# Nanobody design against an Agrobacterium vitis DUF3768 domain-containing protein

Target sequence: METVPLPHGEAINFVNDCKRKSAKILGMELVYRRGGDLVLDNKNIVDFTMINYETRDWSSDADFLLRYLRDEGDHDALFVIVYE

Starting nanobody, numbered sequentially along the chain: QVQLQESGGGLVAAGGSLRLSCAASGNTDSIYSMGWYRQAPGKERELVASIFSLGYINYADSVKGRFTISRDNAKNTVYLAMASLKPEDTAVYYCAADVARGTLLSRRGRPPHYYWGQGTQVTVSS

Co-folded model of the target and the binder:
Amino acid sequence: METVPLPHGEAINFVNDCKRKSAKILGMELVYRRGGDLVLDNKNIVDFTMINYETRDWSSDADFLLRYLRDEGDHDALFVIVYE
Amino acid sequence: QVQLQESGGGLVAAGGSLRLSCAASGNTDSIYSMGWYRQAPGKERELVASIFSLGYINYADSVKGRFTISRDNAKNTVYLAMASLKPEDTAVYYCAADVARGTLLSRRGRPPHYYWGQGTQVTVSS
Repeated sequence: METVPLPHGEAINFVNDCKRKSAKILGMELVYRRGGDLVLDNKNIVDFTMINYETRDWSSDADFLLRYLRDEGDHDALFVIVYE
Repeated sequence: QVQLQESGGGLVAAGGSLRLSCAASGNTDSIYSMGWYRQAPGKERELVASIFSLGYINYADSVKGRFTISRDNAKNTVYLAMASLKPEDTAVYYCAADVARGTLLSRRGRPPHYYWGQGTQVTVSS
């Protein structure tokens, strides 16, 4: 499943909701408005599923996203969150 | 369209240190992840460490606390600092890069790591 592109505050709310519901976050992608269009930022992707030979700690993945969004998240970006 | 060039391998005594480098060239604007894999003789290639453009870092359990991955975005280069090396770290180390293809992660349906370097030998003597 994936969200629509979410504004910064809505992305934080969604990640918090995923933590509360024990939903797995698989990754996040950034999308920008460019000339009235939405453009995927191909550089700013995280994929938590790439490197997991262990039991996945999805709560830890959500905590990373919350820290990123609060500390470094670009308020001009929209965020697509992929979840299960 | 992405080329990866590793360097920094060699022979080192157990307990020693090495630093691997991987420079990416070509169409690097779509690289969202770079990492290191290794393959010992008779074994399958295994992930060692990876780093994402958003700053998320993963390590294999066998190297946590001994290896450090880092990135210099200005040079499109990733590094693997290897300390406290053991004979079981002996392998060919490969740089890998994953690029976006304009689709969401859940819809890609393909394995990651679409570009590989040629590999650099690391040999740890007892």

All structures and binding outcomes described here were computed rather than measured.

## CDR2 and a position in CDR3

Step 1 made the replacements F52G/L54W in the binder's CDR2. The starting design had no reliable placement on the target, so Phe52 and Leu54 had no assignable partners. The predicted outcome for engagement of the target was a loss. The variant could not be placed either, leaving no contacts to explain the result.

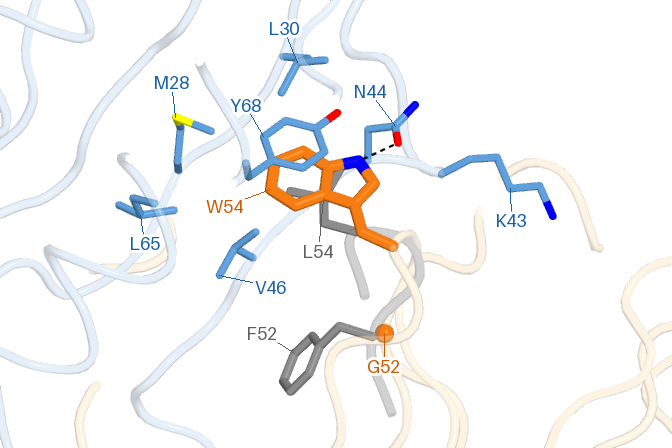
F52G/L54W near target Asn44, Val46 and Tyr68, with old side chains in gray, new ones in orange and target residues in blue. Only one of the repeated predictions is pictured each time, with dashes for its possible hydrogen bonds; the text counts only contacts that most of the models share.

Step 2 tried N58R/A100D, at CDR2 and CDR3 positions whose partners were likewise unknown. In this binder, the pair was predicted to reduce binding. The pose stayed uncertain, and neither new charge could be singled out as the cause.

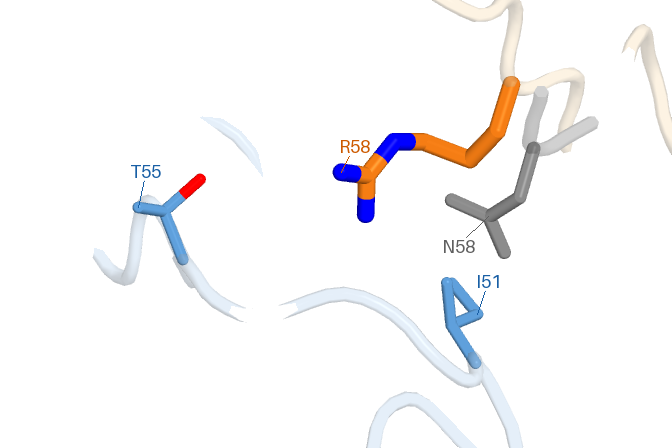
N58R beside target Ile51 and Thr55.

Step 3 introduced L54F/Y56F into the starting design, again with no known contacts for the old residues. The variant was expected to bind less tightly than the reference, meaning the best design so far. Its placement was too doubtful to show why.

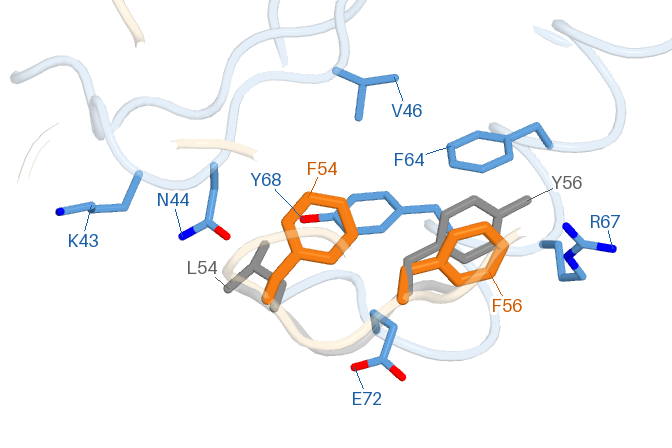
L54F/Y56F near target Val46, Phe64 and Tyr68, with the old binder laid onto the new pose.

Step 4 made Y56F alone, removing the hydroxyl from the still unplaced Tyr56. Introduced into this binder, it was a predicted improvement, and the variant became the reference. A credible pose emerged, with Phe56 against target Val46, Phe48 and Phe64. This nonpolar patch probably suited a ring with no hydroxyl to bury. The comparison also pointed to L54F as the liability in step 3.

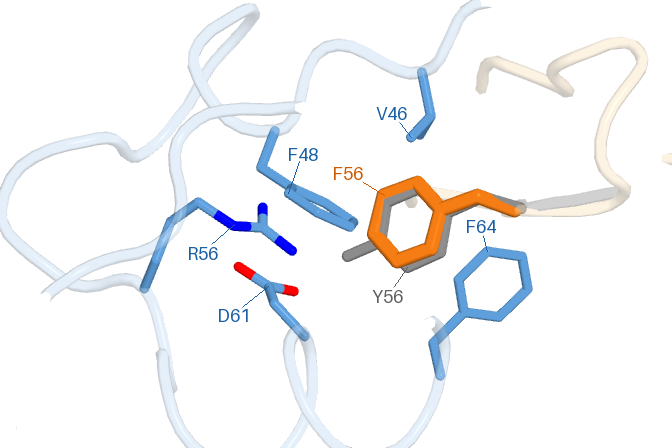
Y56F among target Val46, Phe48, Arg56 and Phe64.

## The target surface from Asn42 to Phe48

Step 5 tested Y32Q/T103I. Tyr32 in CDR1 had rested on target Lys43 and Ile45, while Thr103 in CDR3 had grazed target Glu2 and Glu29. The computed outcome was a loss of binding. The variant no longer had a dependable pose. Removing the broad tyrosine ring may have cost useful packing, although T103I could have contributed.

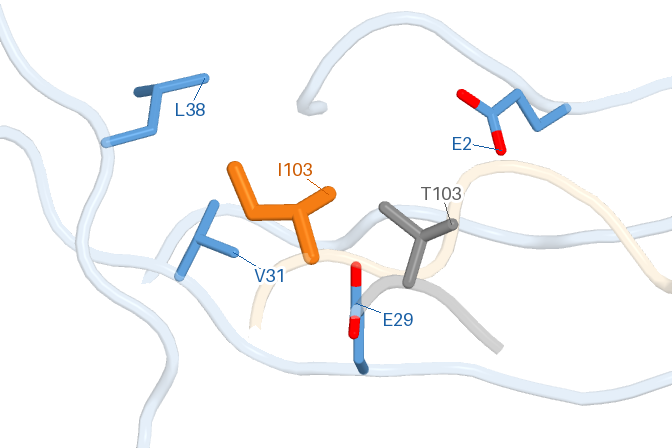
T103I near target Glu2, Glu29, Val31 and Leu38.

Step 6 tried Y32N/A100N, replacing the same tyrosine along with Ala100, which had sat against target Asn42. The pair reduced modelled binding, and the placement again became uncertain. Both variants with an amide at position 32 had now fared poorly, suggesting a need for the ring, but neither isolated that change.

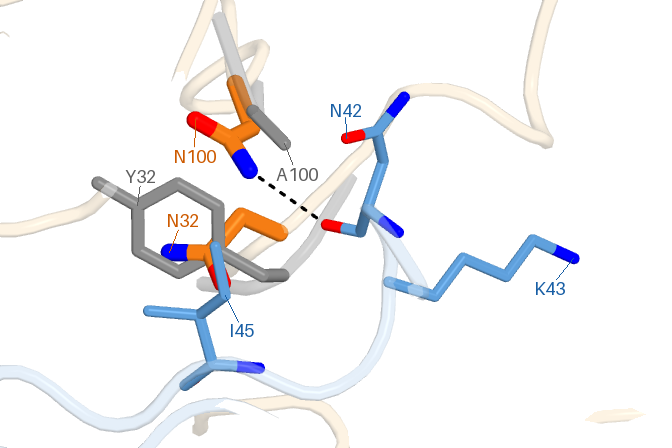
Y32N/A100N beside target Asn42, Lys43 and Ile45.

Step 7 made L54I, where Leu54 had contacted target Asn44, Ile45, Val46 and Tyr68. The variant was predicted to bind more tightly than the reference and took its place. Ile54 kept target Val46 and Tyr68 and reached Phe64, a partner it shared with binder Phe56. Leucine and isoleucine differ in branching rather than size, so shape probably mattered. The earlier tryptophan and phenylalanine may have been too bulky here.

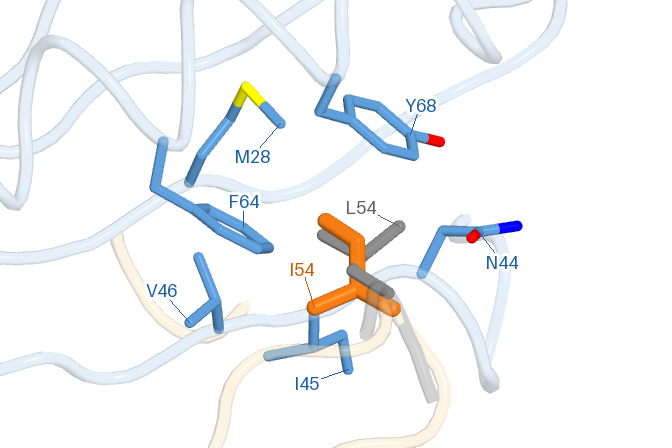
L54I among target Asn44, Val46, Phe64 and Tyr68.

Step 8 combined D29S/F56I. Asp29 had only brushed target Asn42 and Lys43, whereas Phe56 had covered target Val46, Phe48 and Phe64. The pair was a large setback for predicted binding, and no trustworthy pose remained. Loss of the ring seemed the likelier cause, since isoleucine is hydrophobic but lacks a broad, flat face. A role for D29S could not be excluded.

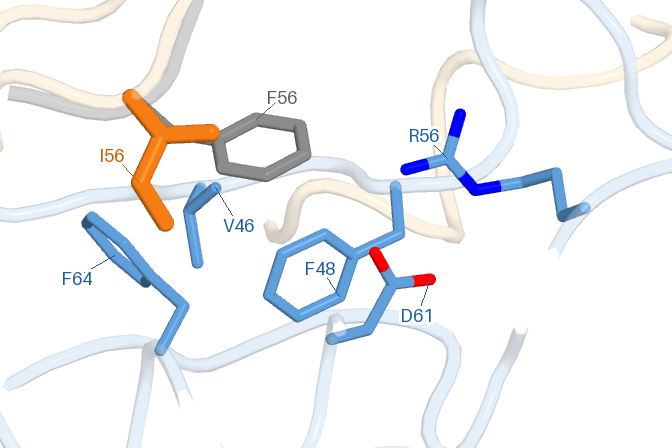
F56I near target Val46, Phe48 and Phe64, with the variant laid onto the earlier design's pose.

## Contacts around target Lys43, Asp47 and Met50

Step 9 introduced S53T/N58A. Ser53 had leaned on target Lys43, and Asn58 had touched target Ile51 and hydrogen-bonded to target Arg56. The predicted outcome was improved engagement, and both replacements were carried forward.

Thr53 and Ala58 retained the packing partners, but the hydrogen bond disappeared. In CDR3, Leu104 gained contact with target Asp47, Arg107 formed a salt bridge with target Glu29, and His113 reached target Met50, which framework Leu47 ceased to touch. A resettling of the interface may have outweighed the lost bond, though neither replacement could be credited alone.

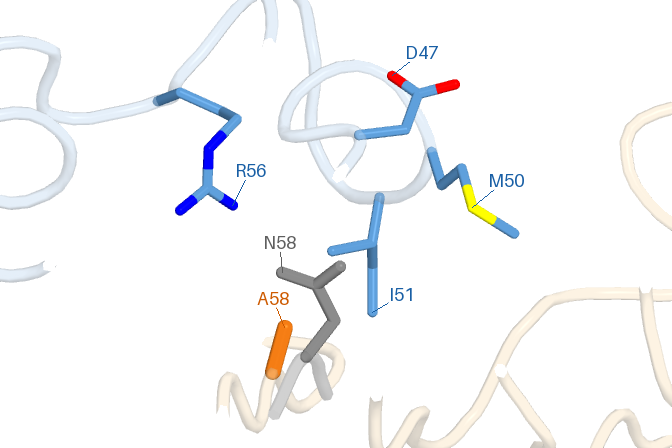
N58A near target Met50, Ile51 and Arg56.

Step 10 tried S30Q in CDR1, where Ser30 had made marginal contact with target Asn42. The replacement left predicted binding about the same and was not kept. Gln30 lay more fully against Asn42, and binder Leu47 regained target Met50. Added contact at this polar spot apparently offered little.

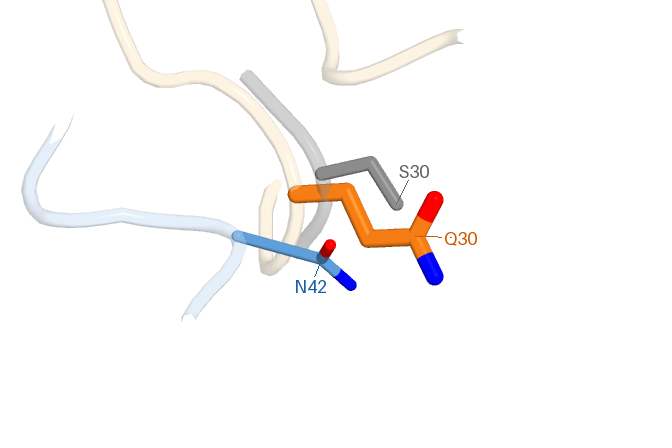
S30Q beside target Asn42.

Step 11 made S33V/R108L. Ser33 had just reached target Met50, and Arg108 in CDR3 had formed a salt bridge with target Glu84. The variant was expected to bind more tightly and became the new reference.

Val33 now pressed against target Met50, and Leu108 settled on target Leu26, Asp47 and Val82. Binder Leu47 recovered Met50 and binder Leu104 added target Met28, while the Arg107 salt bridge and His113 contact from step 9 were lost. Burying nonpolar surface plausibly repaid the loss of the charge pairs, which often contribute little when exposed to water. The share owed to each replacement remained unknown.

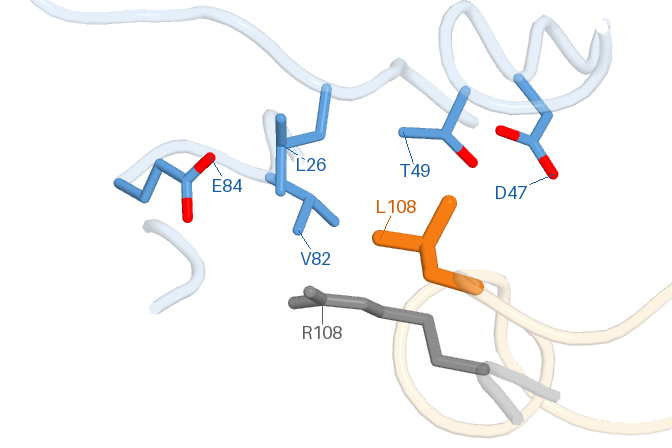
R108L among target Leu26, Asp47, Val82 and Glu84.

## CDR1 and the aromatic face of CDR2

Step 12 tested S30K/G55V. Ser30 had skimmed target Asn42 and Lys43, and Gly55 had lightly touched target Phe64. Together the replacements were a major setback for computed binding. Lys30 and Val55 made only faint contact with Asn42 and Phe64 respectively, which did not explain so large a drop. Valine might have strained a turn that needed glycine, or lysine might have been repelled by target Lys43.

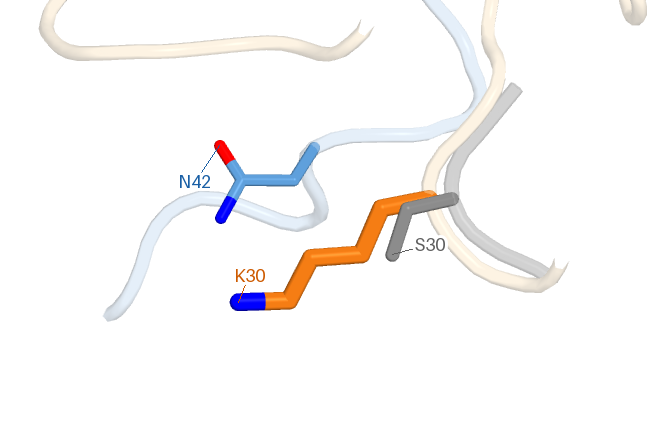
S30K beside target Asn42.

Step 13 introduced F52V/T103Y. Phe52 had spanned target Val46, Asp47 and Met50, while Thr103 had scarcely reached target Glu29 and Leu40. In this binder, the pair sharply reduced predicted binding. Val52 held only Val46, although Tyr103 made fuller contact with Glu29 and Leu40. Binder Ala58 picked up target Ile51 again, and binder Tyr59 lost its backbone hydrogen bond to target Asn52. The smaller residue at binder position 52 probably left a gap that the added contacts could not offset.

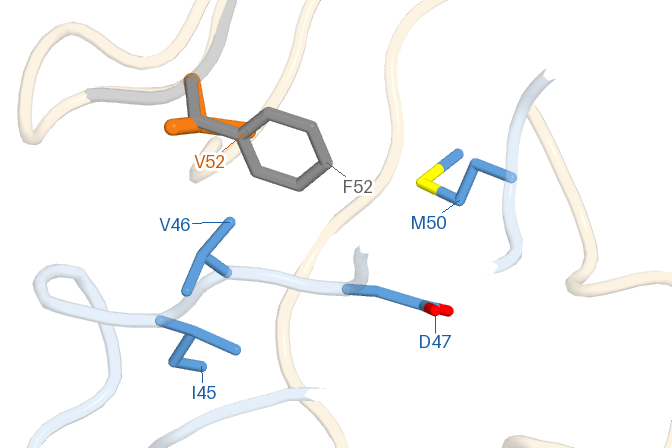
F52V near target Val46, Asp47 and Met50.

Step 14 made I31L, where Ile31 had grazed target Lys43. The variant was predicted to bind about as well as the reference, which stayed unchanged. Leu31 was just as peripheral. Elsewhere, binder Ile54 reached target Ile45 and binder Gly109 gained backbone hydrogen bonds to target Asp47 and Thr49, while binder Leu108 lost target Val82. Branching probably mattered little for a side chain so lightly engaged.

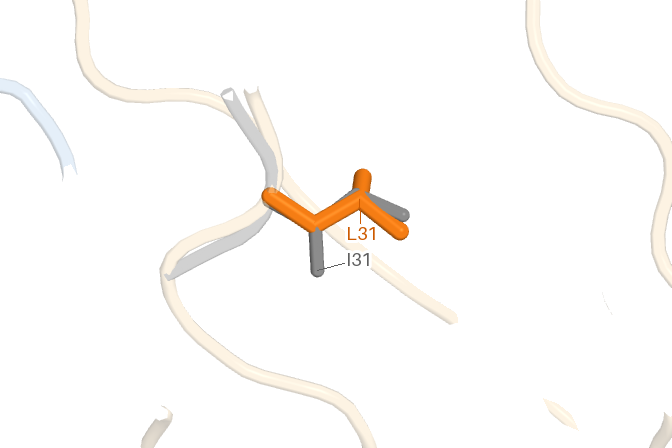
I31L, with no target residue close enough to be drawn.

Step 15 tried S30L/F52L. Ser30 had lain at the fringe of target Asn42 and Lys43, and Phe52 across target Val46, Asp47 and Met50. The pair was a severe setback for modelled binding. Leu30 merely brushed Asn42, and Leu52 kept only Val46. Binder Leu47 lost target Met50 and binder Phe56 lost target Val46, although binder Ala58 and Leu108 gained target Ile51 and Thr49 respectively. As in step 13, an aliphatic residue seemed unable to match the ring's reach, though both tests included a second replacement.

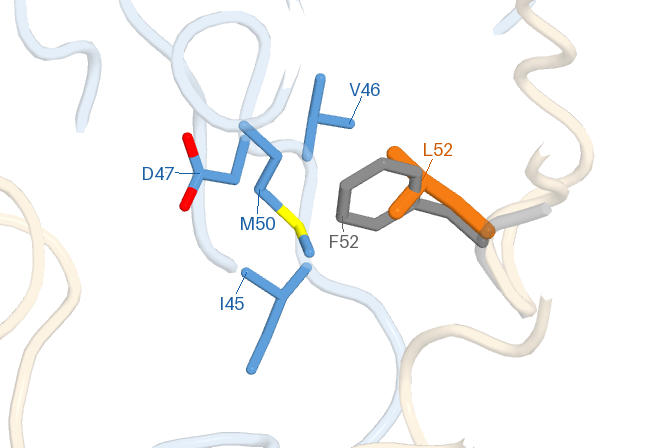
F52L near target Val46, Asp47 and Met50.

Step 16 combined F56S/T103N. Phe56 had nestled among target Val46, Phe48, Arg56 and Phe64, and Thr103 had made glancing contact with target Glu29 and Leu40. The predicted outcome was a large loss of engagement. Ser56 retained only Phe64, while Asn103 kept the same light contacts as threonine. Uncovering the hydrophobic patch was therefore the more likely cause.

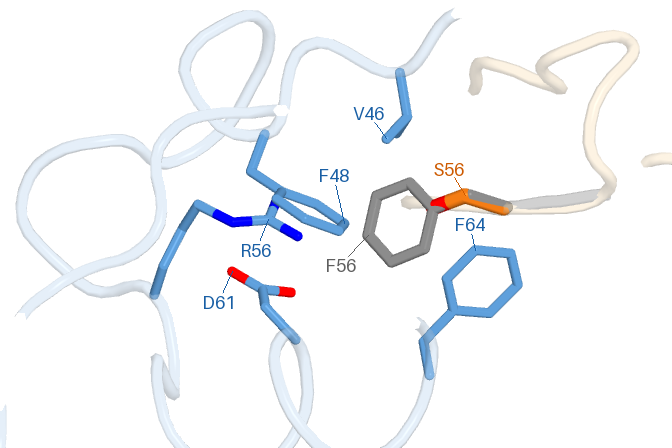
F56S among target Val46, Phe48, Arg56 and Phe64.

## The whole interface

The best design was the reference from step 11, carrying S33V/S53T/L54I/Y56F/N58A/R108L. It was predicted to bind far better than the starting nanobody, and its interface was modelled with confidence.

Final sequence: QVQLQESGGGLVAAGGSLRLSCAASGNTDSIYVMGWYRQAPGKERELVASIFTIGFIAYADSVKGRFTISRDNAKNTVYLAMASLKPEDTAVYYCAADVARGTLLSRLGRPPHYYWGQGTQVTVSS

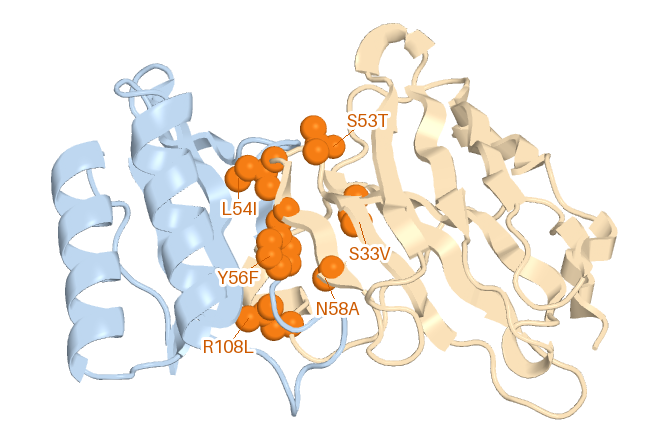
The final complex, with the target in pale blue, the binder in pale orange and side chains that differ from the start as orange spheres.

The predictions favored a hydrophobic CDR2 of a particular shape: Phe52 across target Val46, Asp47 and Met50, Ile54 against target Asn44, Phe64 and Tyr68, and Phe56 on target Val46, Phe48, Arg56 and Phe64. Single replacements directly supported isoleucine over leucine at position 54 and phenylalanine over tyrosine at 56.

Around this core, the favored design covered target Met50 with nonpolar Val33, Leu47 and Pro112, and target Val82 with Leu104, Leu105 and Leu108. Its Tyr32 ring lay on target Lys43 and Ile45. Hydrogen bonds linked binder Asp29 to target Lys43, binder Tyr59 to target Asn52, binder Asp61 to target Asn52 and Thr55, and binder Leu104 to target Glu29.

On evidence from paired replacements, the predictions disfavored removing the rings at binder positions 32, 52 and 56, placing a large aromatic at 54, and combining Lys30 with Val55. Lone changes at 30 and 31 offered no clear gain. Overall, they favored closely fitting nonpolar side chains, even at the cost of a hydrogen bond or salt bridge.